An arginine with a proline for a neighbor stood on a helix of the target, a maleylacetoacetate isomerase from Pseudomonadota. That helix and a nearby stretch, which carried a second arginine and two valines, formed the site for an 89-residue minibinder. Every structure and change in binding described here was computed, not measured.

The target sequence: MDLYSFFNSSTSYRVRIALVLKGLNIAYHGVNIRVGEQRDAGYIANINASASVPAIVDGDFRLAQSLAIIDWLDVTHPEPRLIPVEPVLRARVLEFANAIACDIHPVNNLRILKYLTDVLKVTPEQKDAWYKHWIAEGMGTVERLLAQRSVAQVGPWAFGAEPTLADICLVPQIANALRMDCDLSAFPRALAVFQHAKQHPAFDAAQPDRQPDYVQ

The starting binder: MDDDDITKKFLLRRVLKFLKDSDDELDMAEIAALMLILLKKDGGPDAEKLKKILKKLLKKVKSGNVNDSDKEVLKAVIDLFLKFIKKKK

Predicted starting complex, target first:
Amino acid sequence: MDLYSFFNSSTSYRVRIALVLKGLNIAYHGVNIRVGEQRDAGYIANINASASVPAIVDGDFRLAQSLAIIDWLDVTHPEPRLIPVEPVLRARVLEFANAIACDIHPVNNLRILKYLTDVLKVTPEQKDAWYKHWIAEGMGTVERLLAQRSVAQVGPWAFGAEPTLADICLVPQIANALRMDCDLSAFPRALAVFQHAKQHPAFDAAQPDRQPDYVQ
Amino acid sequence: MDDDDITKKFLLRRVLKFLKDSDDELDMAEIAALMLILLKKDGGPDAEKLKKILKKLLKKVKSGNVNDSDKEVLKAVIDLFLKFIKKKK
Repeated sequence: MDLYSFFNSSTSYRVRIALVLKGLNIAYHGVNIRVGEQRDAGYIANINASASVPAIVDGDFRLAQSLAIIDWLDVTHPEPRLIPVEPVLRARVLEFANAIACDIHPVNNLRILKYLTDVLKVTPEQKDAWYKHWIAEGMGTVERLLAQRSVAQVGPWAFGAEPTLADICLVPQIANALRMDCDLSAFPRALAVFQHAKQHPAFDAAQPDRQPDYVQ
Repeated sequence: MDDDDITKKFLLRRVLKFLKDSDDELDMAEIAALMLILLKKDGGPDAEKLKKILKKLLKKVKSGNVNDSDKEVLKAVIDLFLKFIKKKK
């Protein structure tokens, strides 16, 4: 199985965590999205028609979208389950994961930030204010979702004793926000999960600075 | 101060706020889980004793078997936890 990833891509980080949690061996391929390698004609034609990271290749099978990839890994390598099978817990994990994957990341990813600066000509201060605004809005939702858990669903992970897709989406988003100098002091439940995850070998191994394509 | 130290300071403030403001079952479960997170890398007899008490308390709260004496145990454990963190620093 081949993984196409950029070390500092939050969505690539999600897939790296899932692969380590499942104990899967992969061939790592760095794709430098800072210089547009994901838009190379050969990459689009042969690896990922969406011109993005992450993507996996397994024989003739090619798949993009971090949540689709993780669902595929759950179906094909079910131990451990990252998306629960019990209907209520599954629904809460998916709701939480999609609050990040649909509502936070898509408005704050590299292509949006570059469009703000390169096409809309916003100042660095305006770009920073945009990023921080959507982190605060999205993390507010995340914190409220955690505060509304049943007692049975309480930590140390977002939804109980084991990591799920919820943590896999949350941890990369918090890591990105901290790198962008966001103040997360209003979101202590989310920060508690992040602190717990940092101490886990799989989440540690998946960190951006541990990847073969890492540059300072 | 790095991001890890800043995060731990915010989390310690939440532990302290519990003593002041709330003792409902969700807050009790969250505070017990939070102290376990902050103790995870700590070893030795005092740390292991705190972890054991917190794990037992968290299990009782999550199963709905909480009484008024369990709330007092949690407050006493918070005191012991804070003393442990101060000695370590």

Each candidate was built on the working design, the best one so far, and compared with it. All swaps were in the binder, and residues numbered above 100 belong to the target.

Glu30Leu with Lys40Ala was predicted to make the starting design a much looser binder. On the binder's second helix, Glu30 had formed salt bridges with the target's Arg149 and Arg189, while Lys40 had rested against His196 and Gln199. Leucine cannot pair with a charge and alanine has little reach, so either swap could have contributed. The candidate could not be placed reliably on the target.

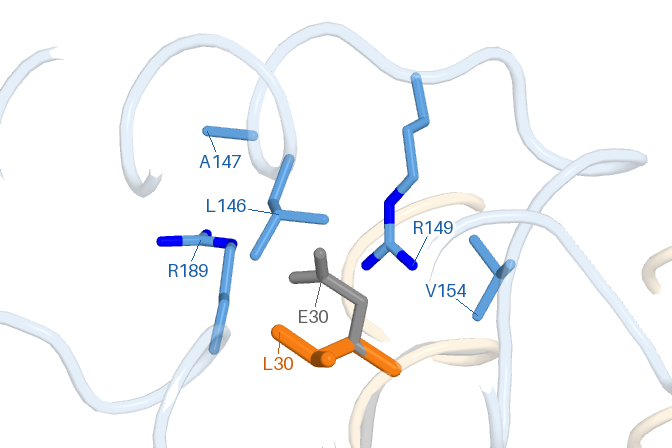
Glu30Leu near Arg149 and Arg189, with the old side chain in gray, the new one in orange and target residues in blue. Here and below, any dashes link polar atoms that lie close in one sampled model; some don't hold up in repeat predictions, and the text doesn't count them.

For Leu11Tyr with Arg14Trp, the predicted outcome was a large loss of affinity. Leu11, on the first helix, had nestled among the target's Pro188, Leu191, Ala192 and Gln195, and Arg14 had touched Pro188. Removing a positive charge near Arg189 might have brought relief, but two bulky rings perhaps did not fit. No dependable structure emerged to check this.

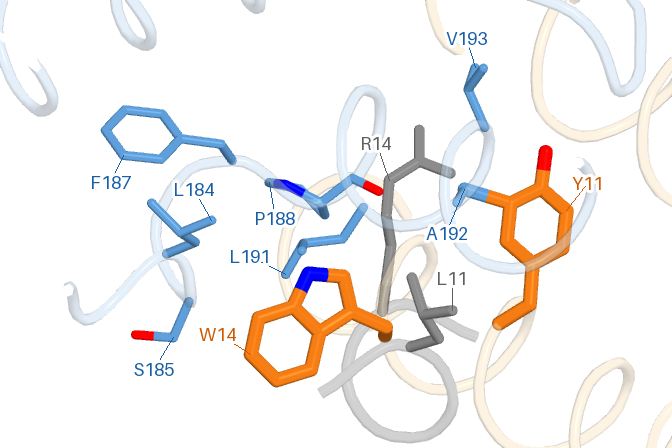
Leu11Tyr and Arg14Trp beside the target's Pro188, Leu191 and Ala192.

Leu11Asn was a probable impairment, and a severe one, leaving the binder's position uncertain. Asparagine is close to leucine in size but polar, which suggested that the patch around Pro188, Leu191 and Ala192 preferred a greasy partner.

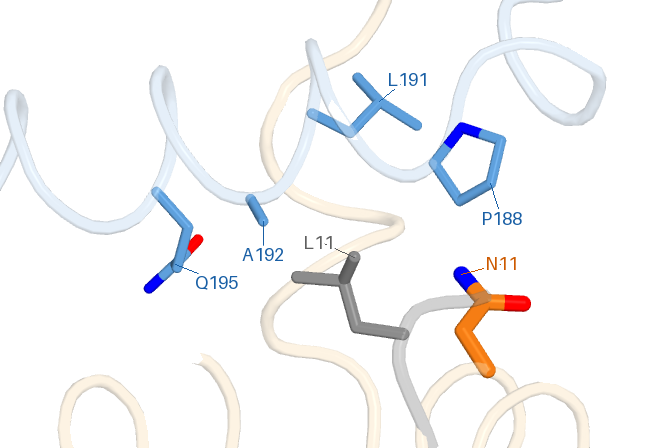
Leu11Asn among the target's Pro188, Leu191, Ala192 and Gln195.

The Lys62His variant was modelled to engage the target less strongly than the working design did. From the third helix, Lys62 had lain against Val151 and Ala152 and donated a hydrogen bond to the backbone of Val154. The shorter, stiffer histidine may not have reached, though its contacts were unresolved.

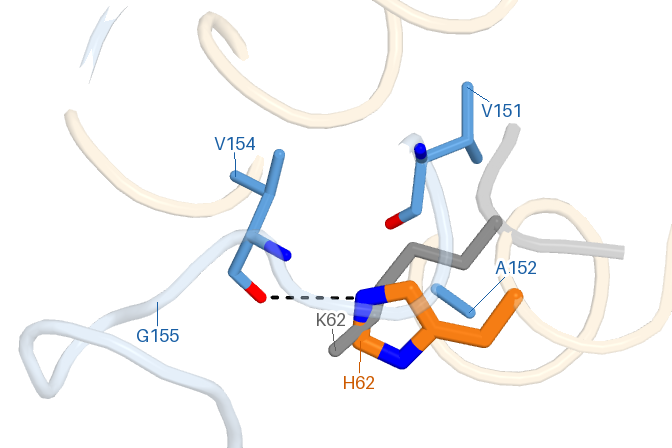
Lys62His beside the target's Val151, Ala152 and Val154.

Calculations indicated that Ala33Tyr strongly favored complex formation. Ala33, on the second helix, had only grazed Val154, whereas tyrosine lay across Val154, Gly155 and Pro156. Glycine leaves the backbone exposed and proline pairs well with aromatic rings, so this target loop plausibly offered a natural shelf.

The first helix adjusted too. Asp3 gained a salt bridge with Lys198 and Ile6 met Ser185 and Pro188, while Thr7, Lys8 and Phe10 left Leu191, Gln195 and Ser185, respectively. This candidate became the working design.

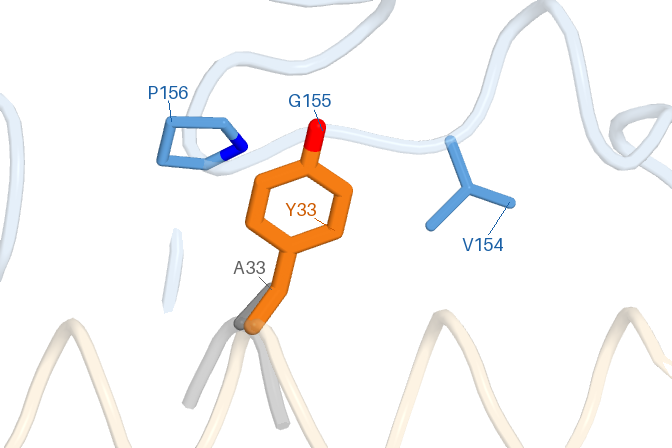
Ala33Tyr with the target's Val154, Gly155 and Pro156.

Glu30Phe was expected to loosen binding greatly, and it yielded no convincing complex. In the working design, Glu30 had held a salt bridge with Arg189. Because this swap came alone, it pointed to that charge pair as something a neutral ring could not replace.

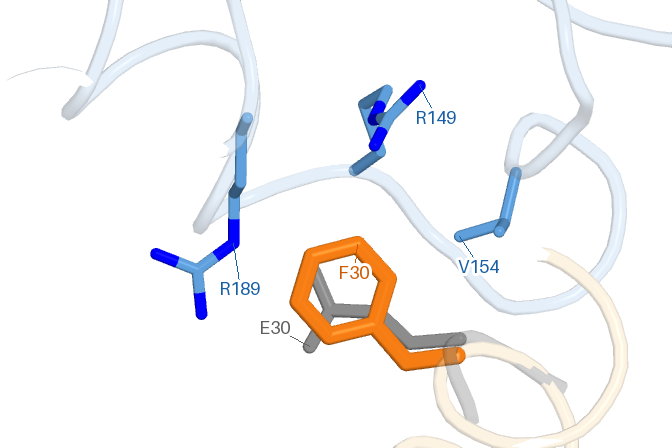
Glu30Phe near the target's Arg149, Val154 and Arg189.

For Phe10Ala with Tyr33Asp, the prediction was a steep drop in affinity. Phe10 had covered Pro188 and Arg189, and Tyr33 the loop around Gly155. With both rings gone, the binder found no clear seat. Lost nonpolar surface was a likely cause, but the swaps' shares could not be separated.

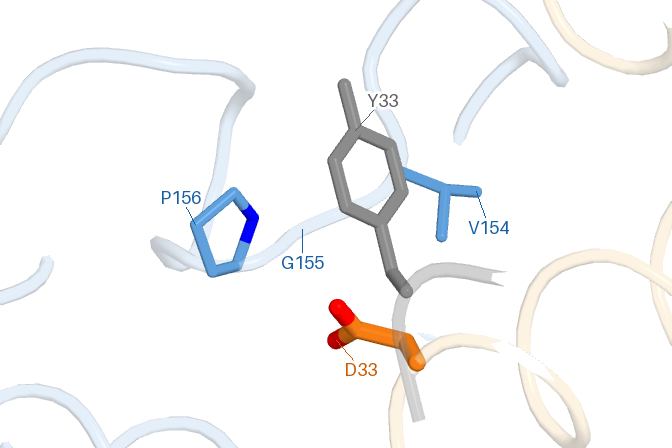
Tyr33Asp beside the target's Val154, Gly155 and Pro156.

Lys62Leu came out as a probable major setback, with no trustworthy bound arrangement. Leucine's side chain cannot donate the hydrogen bond that lysine had made to the Val154 backbone. Taken with the histidine result, this suggested that the position needed both length and a donor at its tip.

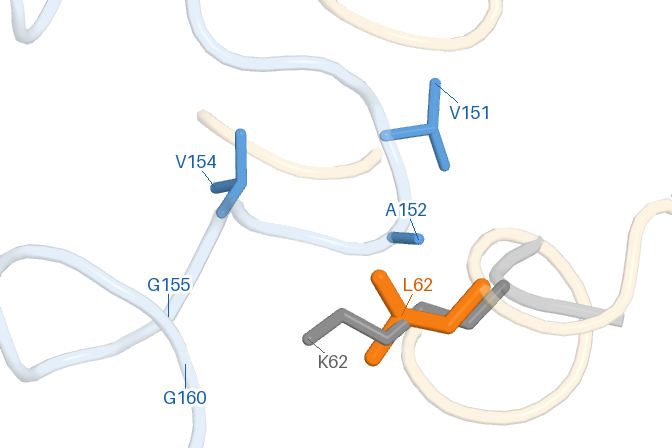
Lys62Leu near the target's Val151, Ala152 and Val154.

The Lys40Ala variant was predicted to hold the target about as strongly as the working design did. Alanine lost His196 and merely brushed Gln199, and the first helix returned toward its starting contacts. Lys40 thus looked dispensable, making Glu30Leu the likelier culprit in the first candidate. The swap was not kept.

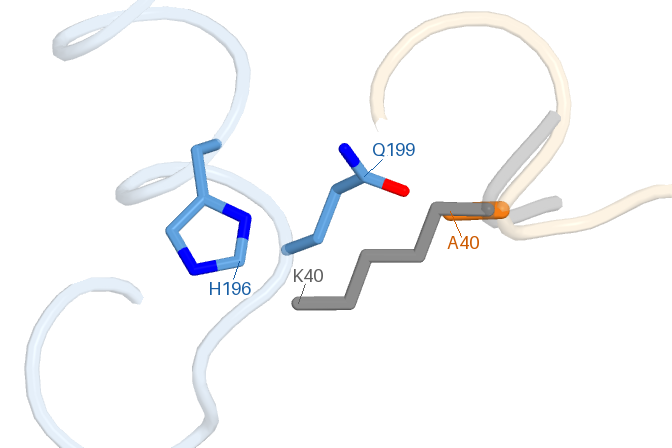
Lys40Ala beside the target's His196 and Gln199.

By calculation, Glu30Phe with Val61Leu strongly disfavored complex formation. Val61, on the third helix, had scarcely reached Val151, and neither new side chain could be located with confidence. Losing Glu30's bridge to Arg189 seemed explanation enough, so the effect of Val61Leu stayed unknown.

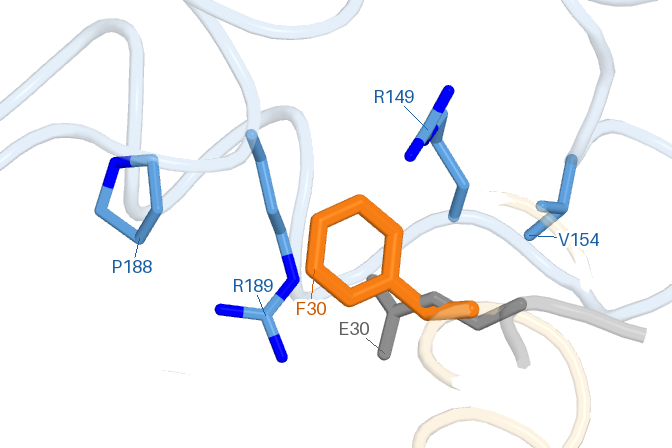
Glu30Phe with the target's Arg149, Pro188 and Arg189.

Asp4Arg left the binder neither tighter nor looser in the prediction. Asp4's hydrogen bond to Gln195 gave way to arginine packing against the same residue, and the binder's Asp3 picked up Leu191. This end of the first helix apparently tolerated a reversed charge, but the working design retained Asp4.

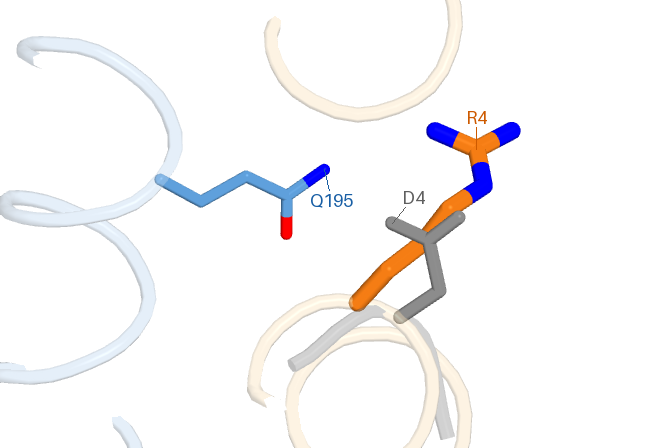
Asp4Arg next to the target's Gln195.

For Glu30Asp with Ile37Lys, the computed result was a heavy loss of affinity, with no settled placement. Aspartate kept the negative charge but may have been too short to reach Arg189. Ile37, on the second helix, had sat among Pro156, Ala192, Gln195 and His196, where burying a lysine could be costly. Either swap might have been responsible.

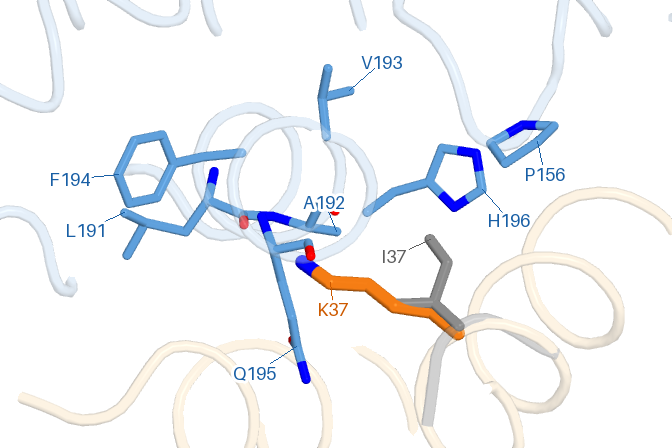
Ile37Lys among the target's Pro156, Ala192, Gln195 and His196.

Thr7Ile with Leu26Ala was a probable improvement, and a large one. Thr7 had hydrogen-bonded to Gln195, whereas isoleucine pressed against Leu191, Ala192 and Gln195, a good match for that largely nonpolar face. On the second helix, Leu26 had touched Val151 and Val154, and alanine kept only Val151.

Nearby, the binder's Glu25 met Val151, Ala29 met Val154 and Glu30 regained its bridge to Arg149, although Asp3 lost Lys198. Better packing at position 7, more room at position 26, or both could have explained the gain. Both swaps joined Tyr33 in the working design.

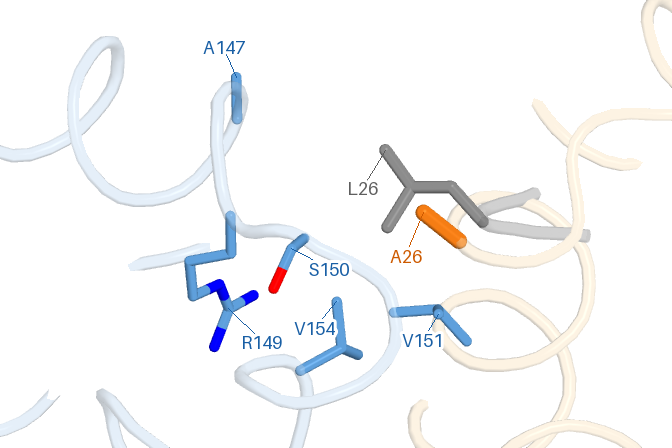
Leu26Ala near the target's Arg149, Val151 and Val154.

The Glu30Phe variant of this new working design was modelled to engage the target far less strongly. The ring still lay against Arg189, but both salt bridges vanished. Ile7 also lost Leu191, Glu25 lost Val151 and Ile37 lost Pro156. Touching an arginine was apparently no substitute for balancing its charge.

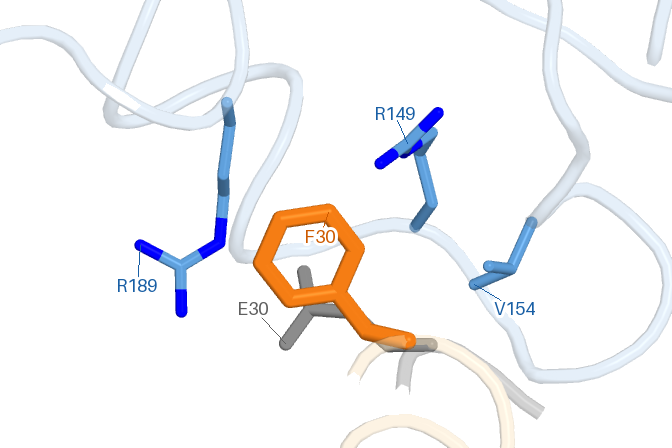
Glu30Phe beside the target's Arg149, Val154 and Arg189.

Calculations indicated that Ala26Phe with Ala29Val was roughly neutral toward complex formation. Phe26 traded Val151 for Ala147, Arg149 and Val154, and Val29 stayed on Val154, but Glu30 lost its bridge to Arg149. The added packing may have offset the lost charge pair. Neither swap was kept.

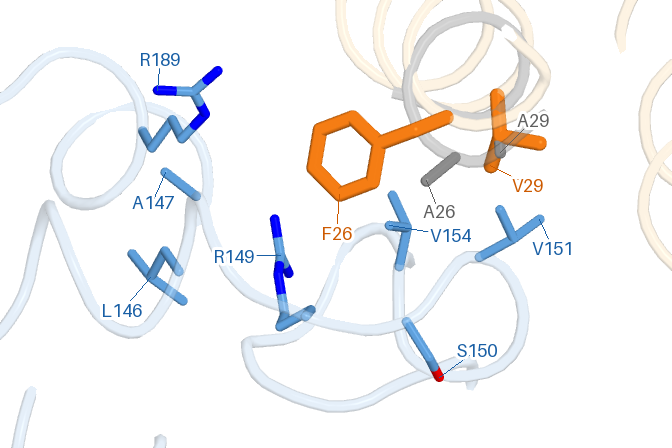
Ala26Phe and Ala29Val near the target's Ala147, Arg149, Val151 and Val154.

Glu25Asp with Glu30Phe was predicted to make a much looser binder than the working design. Asp25 preserved the contact with Val151, while Phe30 leaned on Val154 and Arg189 without either salt bridge. The binder's Ile6, Ile7 and Ile37 slipped off Pro188, Leu191 and Pro156, respectively. The resemblance to Glu30Phe alone suggested the same cause.

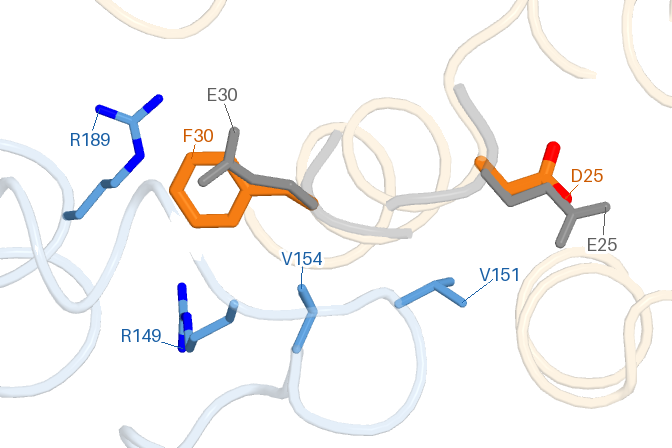
Glu25Asp and Glu30Phe with the target's Arg149, Val151, Val154 and Arg189.

For Phe10Tyr with Glu30Lys, the predicted outcome was a large loss of affinity, with no credible complex. Tyrosine added only a hydroxyl to the ring that had covered Pro188 and Arg189, whereas lysine aimed a positive charge at Arg149 and Arg189. Repulsion was the likelier cause, though Phe10Tyr was never tried alone.

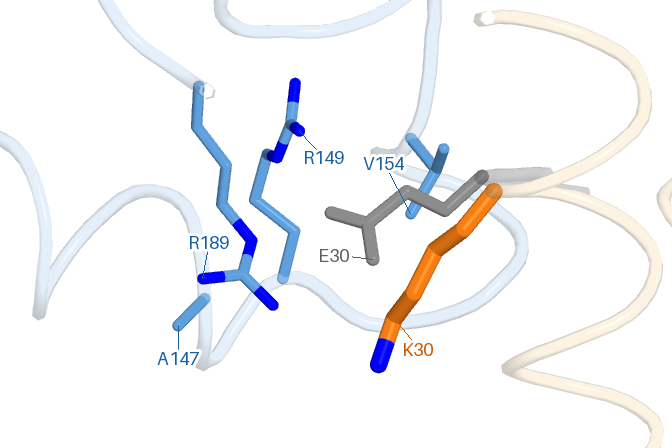
Glu30Lys near the target's Arg149, Val154 and Arg189.

The best design overall carried Thr7Ile, Leu26Ala and Ala33Tyr. It had a confidently modelled interface and was predicted to bind far better than the start.

Its sequence: MDDDDIIKKFLLRRVLKFLKDSDDEADMAEIAYLMLILLKKDGGPDAEKLKKILKKLLKKVKSGNVNDSDKEVLKAVIDLFLKFIKKKK

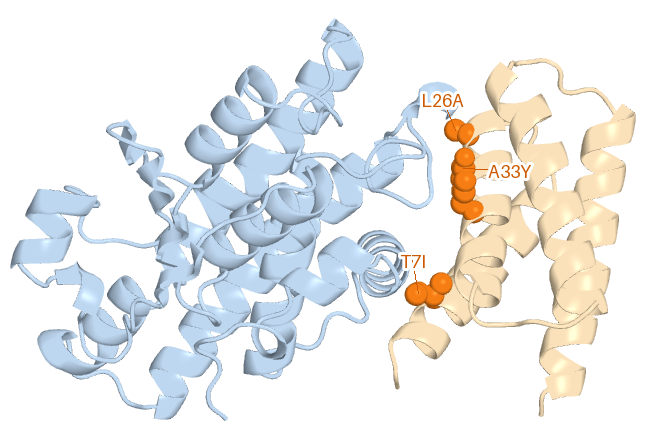
The final complex, with the target in pale blue, the binder in pale orange and the side chains from Thr7Ile, Leu26Ala and Ala33Tyr as orange spheres.

Against this target, the predictions favored a glutamate at binder position 30 to pair with Arg149 and Arg189, a tyrosine at 33 to cover the loop from Val154 to Pro156, and a lysine at 62 to reach the Val154 backbone. Nonpolar side chains at 6, 7, 10 and 37 lined the target's helix, with Ile7 favored in combination with Ala26. Positions 4 and 40 tolerated the single swaps tried there, and 26 and 29 together accepted larger nonpolar side chains. The changes to avoid were a neutral or positive residue at 30, a shorter side chain at 62 and, at least in the starting design, a polar replacement for Leu11.